The target is a bacterial protein containing a cyclophilin-like domain.

Target sequence: MRTQRLLVAAFLTLPTGTAMADTPIEIRSEWGTVEASLGDNASARALSAMLPITIQMRDHMRQEKTGNLPKGLPDTKRQQDFSKGTLGLWGSDDFVIYYRGGRVPRPGIVILGSVSGDVSIFDRPGPVSVEIRSHSPAERPSDRGQERKTP

The starting design, an 88-residue minibinder: GIEELIEKVLEAYKASKWKSEGIKDRVPEDWSHDEADHLDVYGEWFEENHKNPEDARQFFQDLKKDLKNEPELLEKILRVFLVVIKEQ

The predicted pose of the binder on its target:
Amino acid sequence: MRTQRLLVAAFLTLPTGTAMADTPIEIRSEWGTVEASLGDNASARALSAMLPITIQMRDHMRQEKTGNLPKGLPDTKRQQDFSKGTLGLWGSDDFVIYYRGGRVPRPGIVILGSVSGDVSIFDRPGPVSVEIRSHSPAERPSDRGQERKTP
Amino acid sequence: GIEELIEKVLEAYKASKWKSEGIKDRVPEDWSHDEADHLDVYGEWFEENHKNPEDARQFFQDLKKDLKNEPELLEKILRVFLVVIKEQ
Repeated sequence: MRTQRLLVAAFLTLPTGTAMADTPIEIRSEWGTVEASLGDNASARALSAMLPITIQMRDHMRQEKTGNLPKGLPDTKRQQDFSKGTLGLWGSDDFVIYYRGGRVPRPGIVILGSVSGDVSIFDRPGPVSVEIRSHSPAERPSDRGQERKTP
Repeated sequence: GIEELIEKVLEAYKASKWKSEGIKDRVPEDWSHDEADHLDVYGEWFEENHKNPEDARQFFQDLKKDLKNEPELLEKILRVFLVVIKEQ
């Protein structure tokens, strides 16, 4: 006779709101303002702590906008691959807005965060001055998010 | 020099009707992992960013800038580009 074993899966009730430590930010320029967020790693937290800042950015290889931060960031885990809209750190102080996905050589970039808005405003040649600032937590609910896209 | 090599690559690229497949796959056996990694990255970026001939010229100026302290690596990468593009 085979004994049937009833395996009761233990439900680990983890908090649903995990990883909500991201810091909302805005990236403002003459081409527009995009919403973005900074992640929860040592490099991203150090960047968040220095906001607001204004940096001068240049186009690089029609892949990205890049500009130097006023102060180098502490290092953390790096990777070579990234997606469109990634905010990256090359070296210790090279802030990058990737308007195209791709890969960089070793040792790679720190992933600082990502753009949630339209990153393609940066997909054009030439330099741009950008202001990076924290998104106000007192912002009222936006009415602009009510529309569904229809043909 | 390097500028003459860049012009040869651009001429080959035009003659190939703007084709550039397989650059990253053409790693010579005696290259280091770091050299191969650079070729792989720049080969892919070249393919993605060659929307028109003007983008290609700017790409090679950016490449020269990126590798200004690595002139031997720069020449090695440009020669792979030239060989592969001529084969198209």

The site on the target combines strand residues, including H60 and Q63, with loops that place nonpolar M61, V104 and P105 among positively charged R62, R103 and R106. The binder meets this surface mainly with its second and third helices. Every structure here, and every gain, loss or lack of change, is computed rather than measured. Each trial mutates the incumbent, the best design so far, and is compared with it.

## Trial 1: D37→M

Binder D37, in helix 2, forms a salt bridge with target R103, hydrogen-bonds to Q80 and the R106 backbone, and rests against R106. What does D37→M do?

Result: Predicted binding is much weaker, and the starting design stays. No reliable bound arrangement emerges. Methionine probably suits this polar spot poorly because its side chain cannot replace the carboxylate's hydrogen bonds.

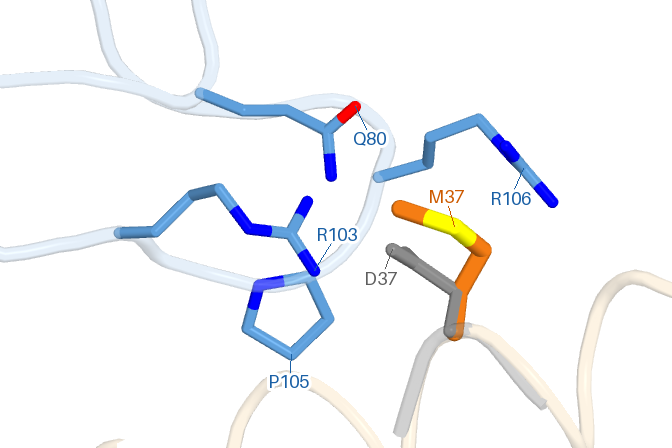
D37→M overlaid on the earlier design's pose, with the old side chain gray, the new one orange, and target Q80, R103, P105 and R106 blue. The close-ups each come from a single predicted structure, whose polar contacts are dashed; the description keeps to bonds found in a majority of the models.

## Trial 2: H33→E

Binder H33, in helix 2, hydrogen-bonds through its backbone to target R106. How does H33→E fare?

Result: Predicted binding is stronger, and the mutation is carried forward. E33 forms a salt bridge with target R106. A long, flexible, polar side chain may suit this position, though the gain need not come from charge pairing.

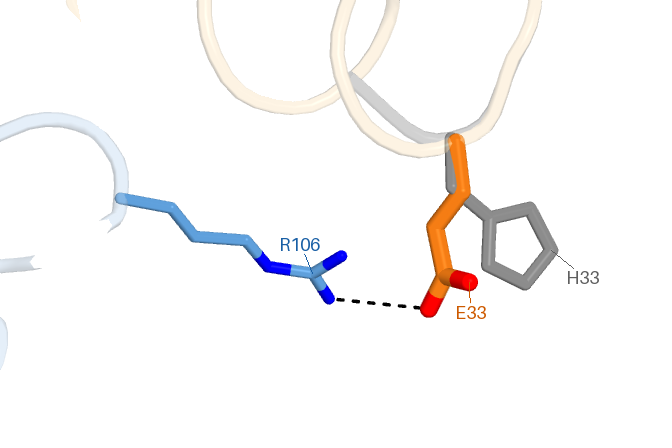
H33→E beside target R106.

## Trial 3: E48→R and L63→K

Binder E48, in helix 2, grazes target R100, while binder L63, in helix 3, just reaches target M61. What follows from E48→R with L63→K?

Result: The variant is a far poorer predicted binder and is set aside. It has no dependable placement on the target. Added positive charge may repel the arginine-rich site, or losing leucine may disturb the binder's own packing; the mutations cannot be judged separately.

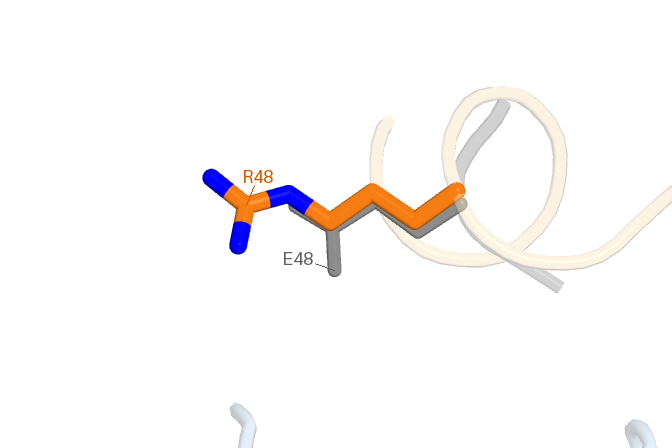
E48→R overlaid on the earlier design's pose, with no target residue near enough to draw.

## Trial 4: D37→E

Binder D37 engages target Q80, R103 and R106. What happens when D37→E lengthens its side chain by one carbon?

Result: Predicted binding is essentially unchanged, so D37 stays. E37 keeps the hydrogen bonds to target Q80 and the R106 backbone, lies against P105 and R106, and moves its salt bridge from R103 to R106. Binder Y42 loses contact with target P105. Either acid seems able to satisfy this polar spot.

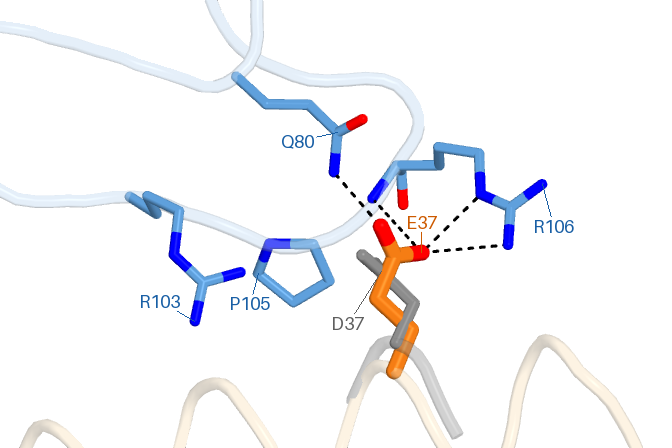
D37→E with target Q80, R103, P105 and R106.

## Trial 5: E33→D and D66→N

Binder E33 pairs with target R106, and binder D66, in helix 3, touches and hydrogen-bonds to target H60. How do E33→D and D66→N act together?

Result: Predicted binding is sharply reduced, and neither is kept. The model yields no trustworthy complex. The shorter acid may reach less well, or the neutral amide may be a poorer partner for target H60, but this trial cannot say which matters.

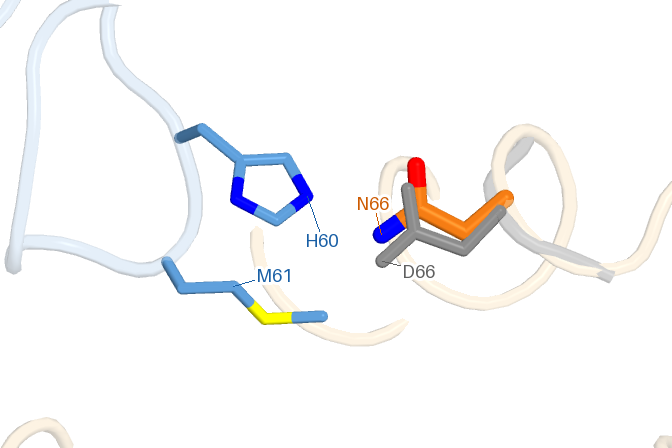
D66→N overlaid on the earlier design's pose, with target H60 and M61.

## Trial 6: D37→E and Y42→F

Binder D37 contacts target Q80, R103 and R106, while binder Y42, also in helix 2, lies against target M61 and P105. What comes of D37→E with Y42→F?

Result: The modelled interaction gets much weaker, and the incumbent stands. No convincing pose is found. Since D37→E alone is neutral, Y42→F is implicated, at least alongside E37. The tyrosine hydroxyl may matter, although its contacts with the target do not show why.

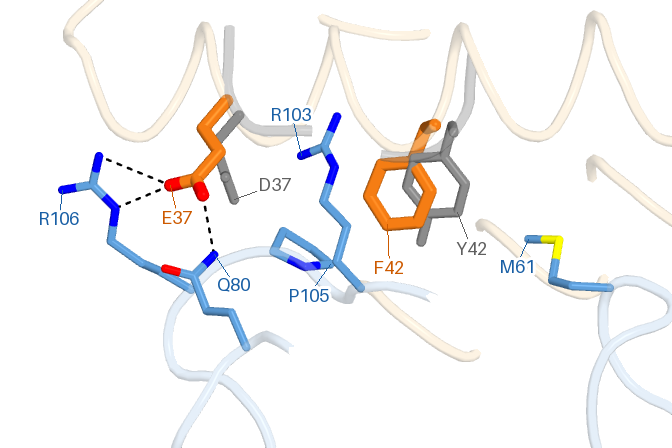
D37→E and Y42→F with target M61, Q80, R103, P105 and R106.

## Trial 7: H50→I

Binder H50, in the loop between helices 2 and 3, touches target M61 and R62 and hydrogen-bonds to the M61 backbone. What is the effect of H50→I?

Result: Predicted binding is weaker, so H50 remains. I50 only brushes target M61. Binder N49 loses its hydrogen bond to the M61 backbone, and binder W45 and D66 no longer pack against target H60. In this sequence, isoleucine appears to loosen the surrounding contacts.

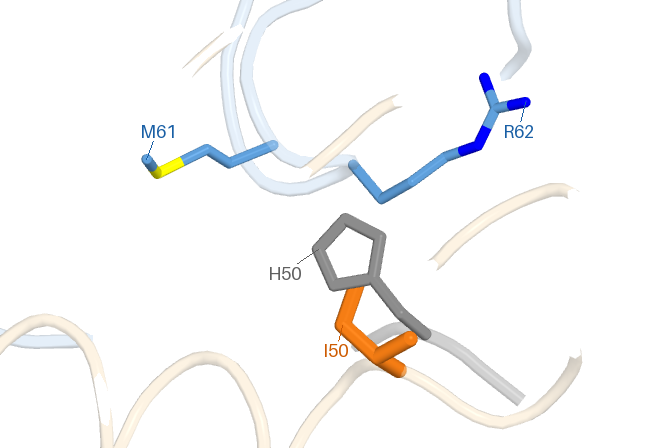
H50→I with target M61 and R62.

## Trial 8: Y42→A and D62→W

Binder Y42 rests on target M61 and P105. Binder D62, in helix 3, touches target H60 and M61 and hydrogen-bonds to the M61 backbone. How does Y42→A with D62→W compare?

Result: The pair is predicted to destabilize the complex greatly and is dropped. The binder's placement is uncertain. Alanine may leave a gap beside target M61, and tryptophan may crowd a polar contact; either could be responsible.

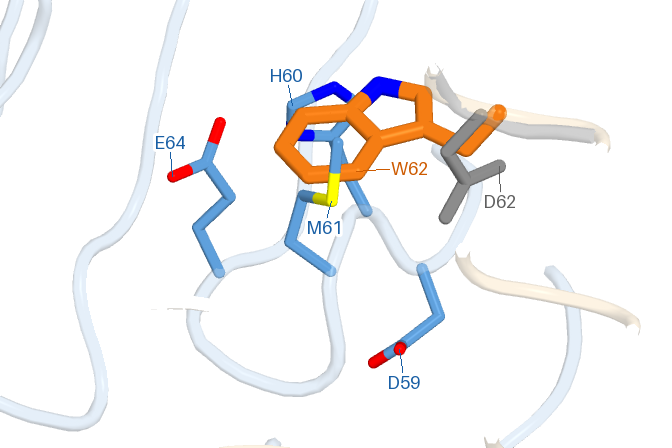
D62→W overlaid on the earlier design's pose, with target D59, H60, M61 and E64.

## Trial 9: W45→T

Binder W45, in helix 2, contacts target H60, M61, Q63, R103 and V104, with hydrogen bonds to Q63 and the R103 backbone. What does W45→T do?

Result: Predicted binding is much stronger, and the variant becomes the incumbent. T45 touches only target M61. Binder E44 gains a salt bridge to target R103 as binder D37 loses its own. Binder N49 also loses its bond to the target M61 backbone, and binder D66 its packing against target H60. The rigid indole may have fitted awkwardly despite its extensive contacts.

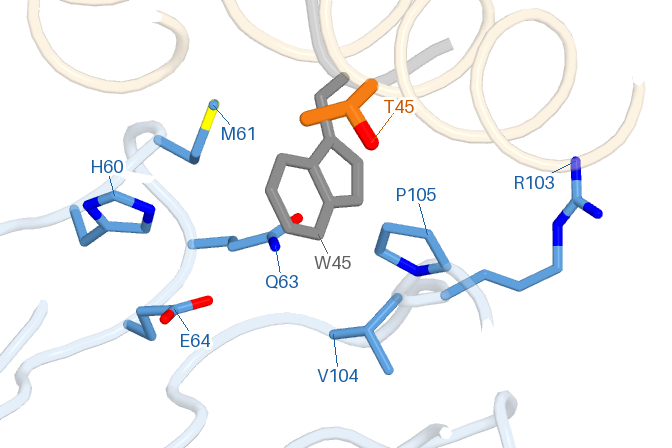
W45→T with target H60, M61, Q63, R103 and V104.

## Trial 10: H50→I

With T45 now in the binder, its H50 still touches target M61 and R62 and bonds to the M61 backbone. How does H50→I fare here?

Result: The variant is a much poorer predicted binder, and the incumbent is retained. No reliable complex is available to inspect. Losing histidine's hydrogen bond may be costly in this particular background.

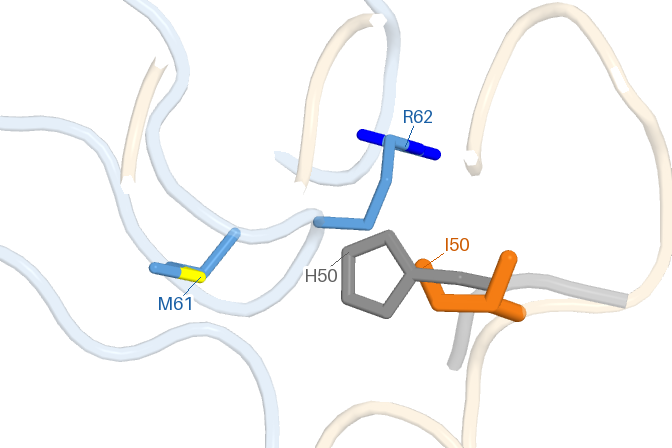
H50→I overlaid on the earlier design's pose, with target M61 and R62.

## Trial 11: D40→Q and H50→I

Binder D40, in helix 2, forms a salt bridge with target R103, and binder H50 engages target M61 and R62. What happens when D40→Q accompanies H50→I?

Result: Predicted binding is improved, and both mutations are carried forward. Q40 makes no lasting contact with the target, while I50 rests against target R62. The only difference from trial 10 is D40→Q, so it helps when I50 is present, though its effect alone is untested. The contacts do not explain the reversal.

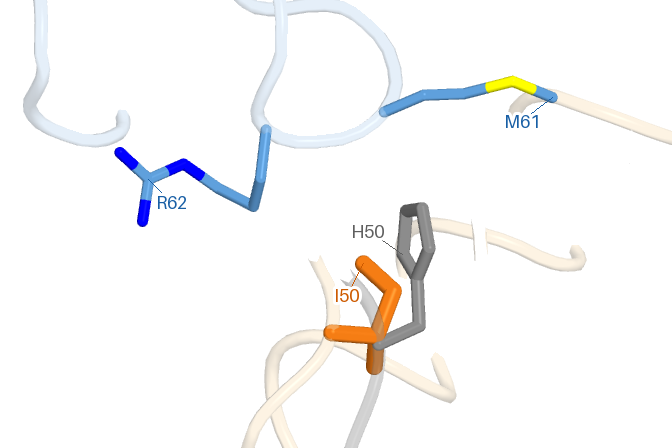
H50→I beside target M61 and R62.

## Trial 12: T45→F

Binder T45 sits against target M61. What follows from T45→F?

Result: The modelled interaction gets far weaker, so T45 stays. F45 still touches target M61, but binder E44 loses its salt bridge to target R103, and binder N49 loses its packing against target R62 and its hydrogen bond to Q63. As with tryptophan, a bulky ring probably keeps neighbouring residues from settling against the target.

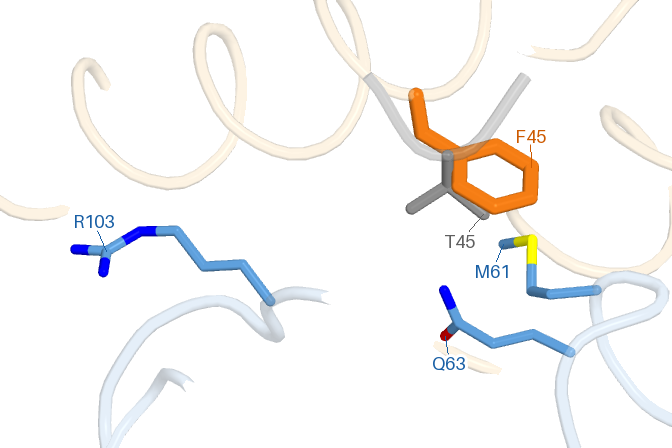
T45→F with target M61, Q63 and R103.

## Trial 13: V41→E and D62→Y

Binder V41, in helix 2, nestles against target R103, V104 and P105. Binder D62 touches target H60 and M61 and bonds to the M61 backbone. What do V41→E and D62→Y do together?

Result: Predicted binding is greatly reduced, and both are discarded. The model cannot place the binder with confidence. Burying a charge against target V104 and P105 could be costly, as could crowding H60 and M61 with a ring, but the effects are not separated.

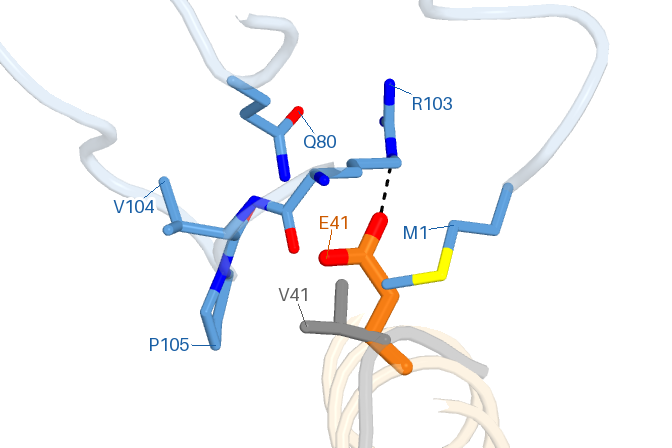
V41→E with target Q80, R103, V104 and P105.

## Trial 14: I50→L

Binder I50 leans on target R62. How does I50→L, which moves the side chain's branch point, compare?

Result: The mutation is predicted to destabilize the complex, and I50 stays. L50 scarcely reaches target R62, although binder N49 regains its hydrogen bond to the target M61 backbone. Isoleucine's shape may fit the arginine's nonpolar stem better.

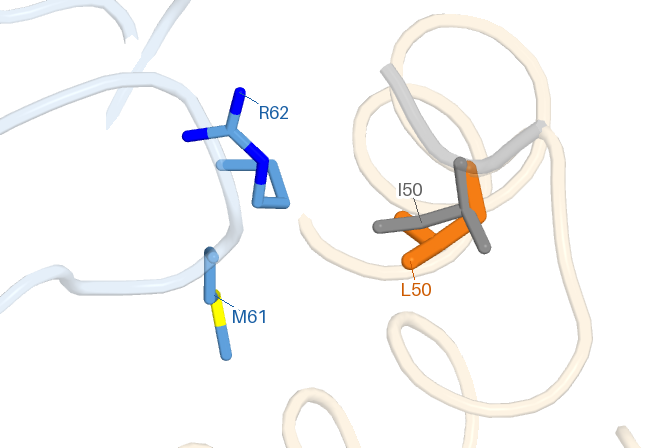
I50→L with target M61 and R62.

## Trial 15: E33→R

Binder E33 forms a salt bridge with target R106. What does reversing the charge with E33→R do?

Result: Predicted binding is about the same, and E33 is retained. R33 lies against target R106 despite their like charges. This suggests the salt bridge is dispensable, with packing by a long side chain perhaps making up for it.

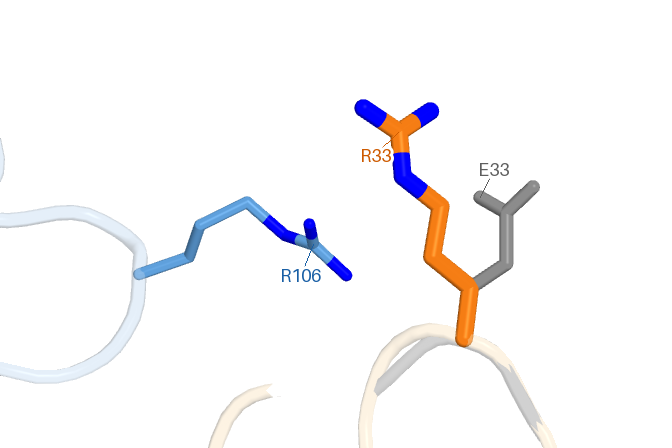
E33→R beside target R106.

## Trial 16: T45→K

Binder T45 contacts only target M61. How does T45→K fare?

Result: Predicted binding is effectively unchanged, so the incumbent stands. K45 touches target M61 and hydrogen-bonds to Q63 and the R103 backbone. Binder N49 trades its bond to target Q63 for one to the M61 backbone. Lysine's flexibility probably lets it fit where rigid rings struggle.

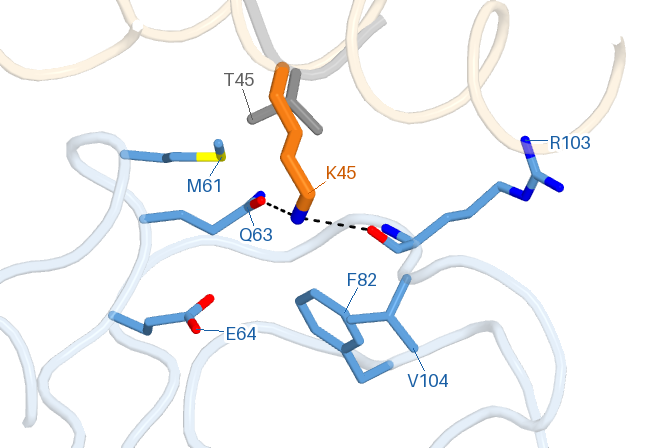
T45→K with target M61, Q63, R103 and V104.

## The best design and its lessons

The best design is that of trial 11, carrying H33→E, D40→Q, W45→T and H50→I. It is a far better predicted binder than the start, and its interface is modelled with confidence.

Final sequence: GIEELIEKVLEAYKASKWKSEGIKDRVPEDWSEDEADHLQVYGETFEENIKNPEDARQFFQDLKKDLKNEPELLEKILRVFLVVIKEQ

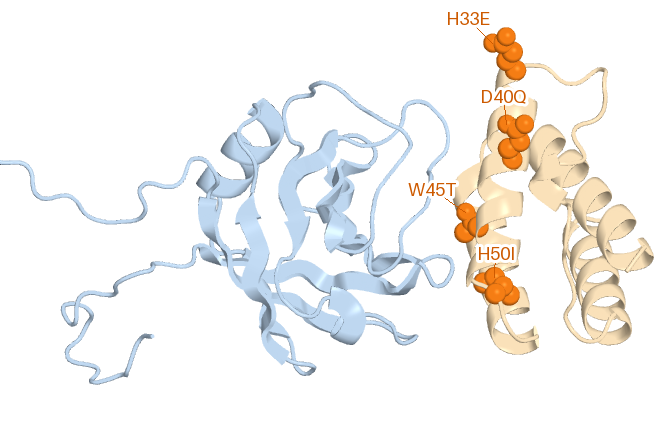
The whole final complex, with the target pale blue, the binder pale orange and side chains that differ from the start as orange spheres.

The predictions favor nonpolar packing ringed by polar contacts. Binder Y42, T45, F59 and L63 gather around target M61, while binder H38, V41 and Y42 cover target P105. Around them, binder E44 and D55 pair with target R103 and R62 respectively, binder N49 bonds to target Q63 and R100, and binder D62 and D66 bond to the target's M61 backbone and H60.

On the binder, the predictions favor an acid at 37 to engage target Q80 and R106, tyrosine at 42, and threonine or flexible lysine at 45. Position 33 accepts a long side chain of either charge. At 50, isoleucine is preferred to leucine, but it outperforms the histidine design only together with Q40.

They disfavor methionine at binder position 37 and aromatic rings at 45, however extensive the contacts. Charges at 41 or 63, rings at 62, alanine at 42, arginine at 48, aspartate at 33 and asparagine at 66 also call for caution, though each is tested only in a pair.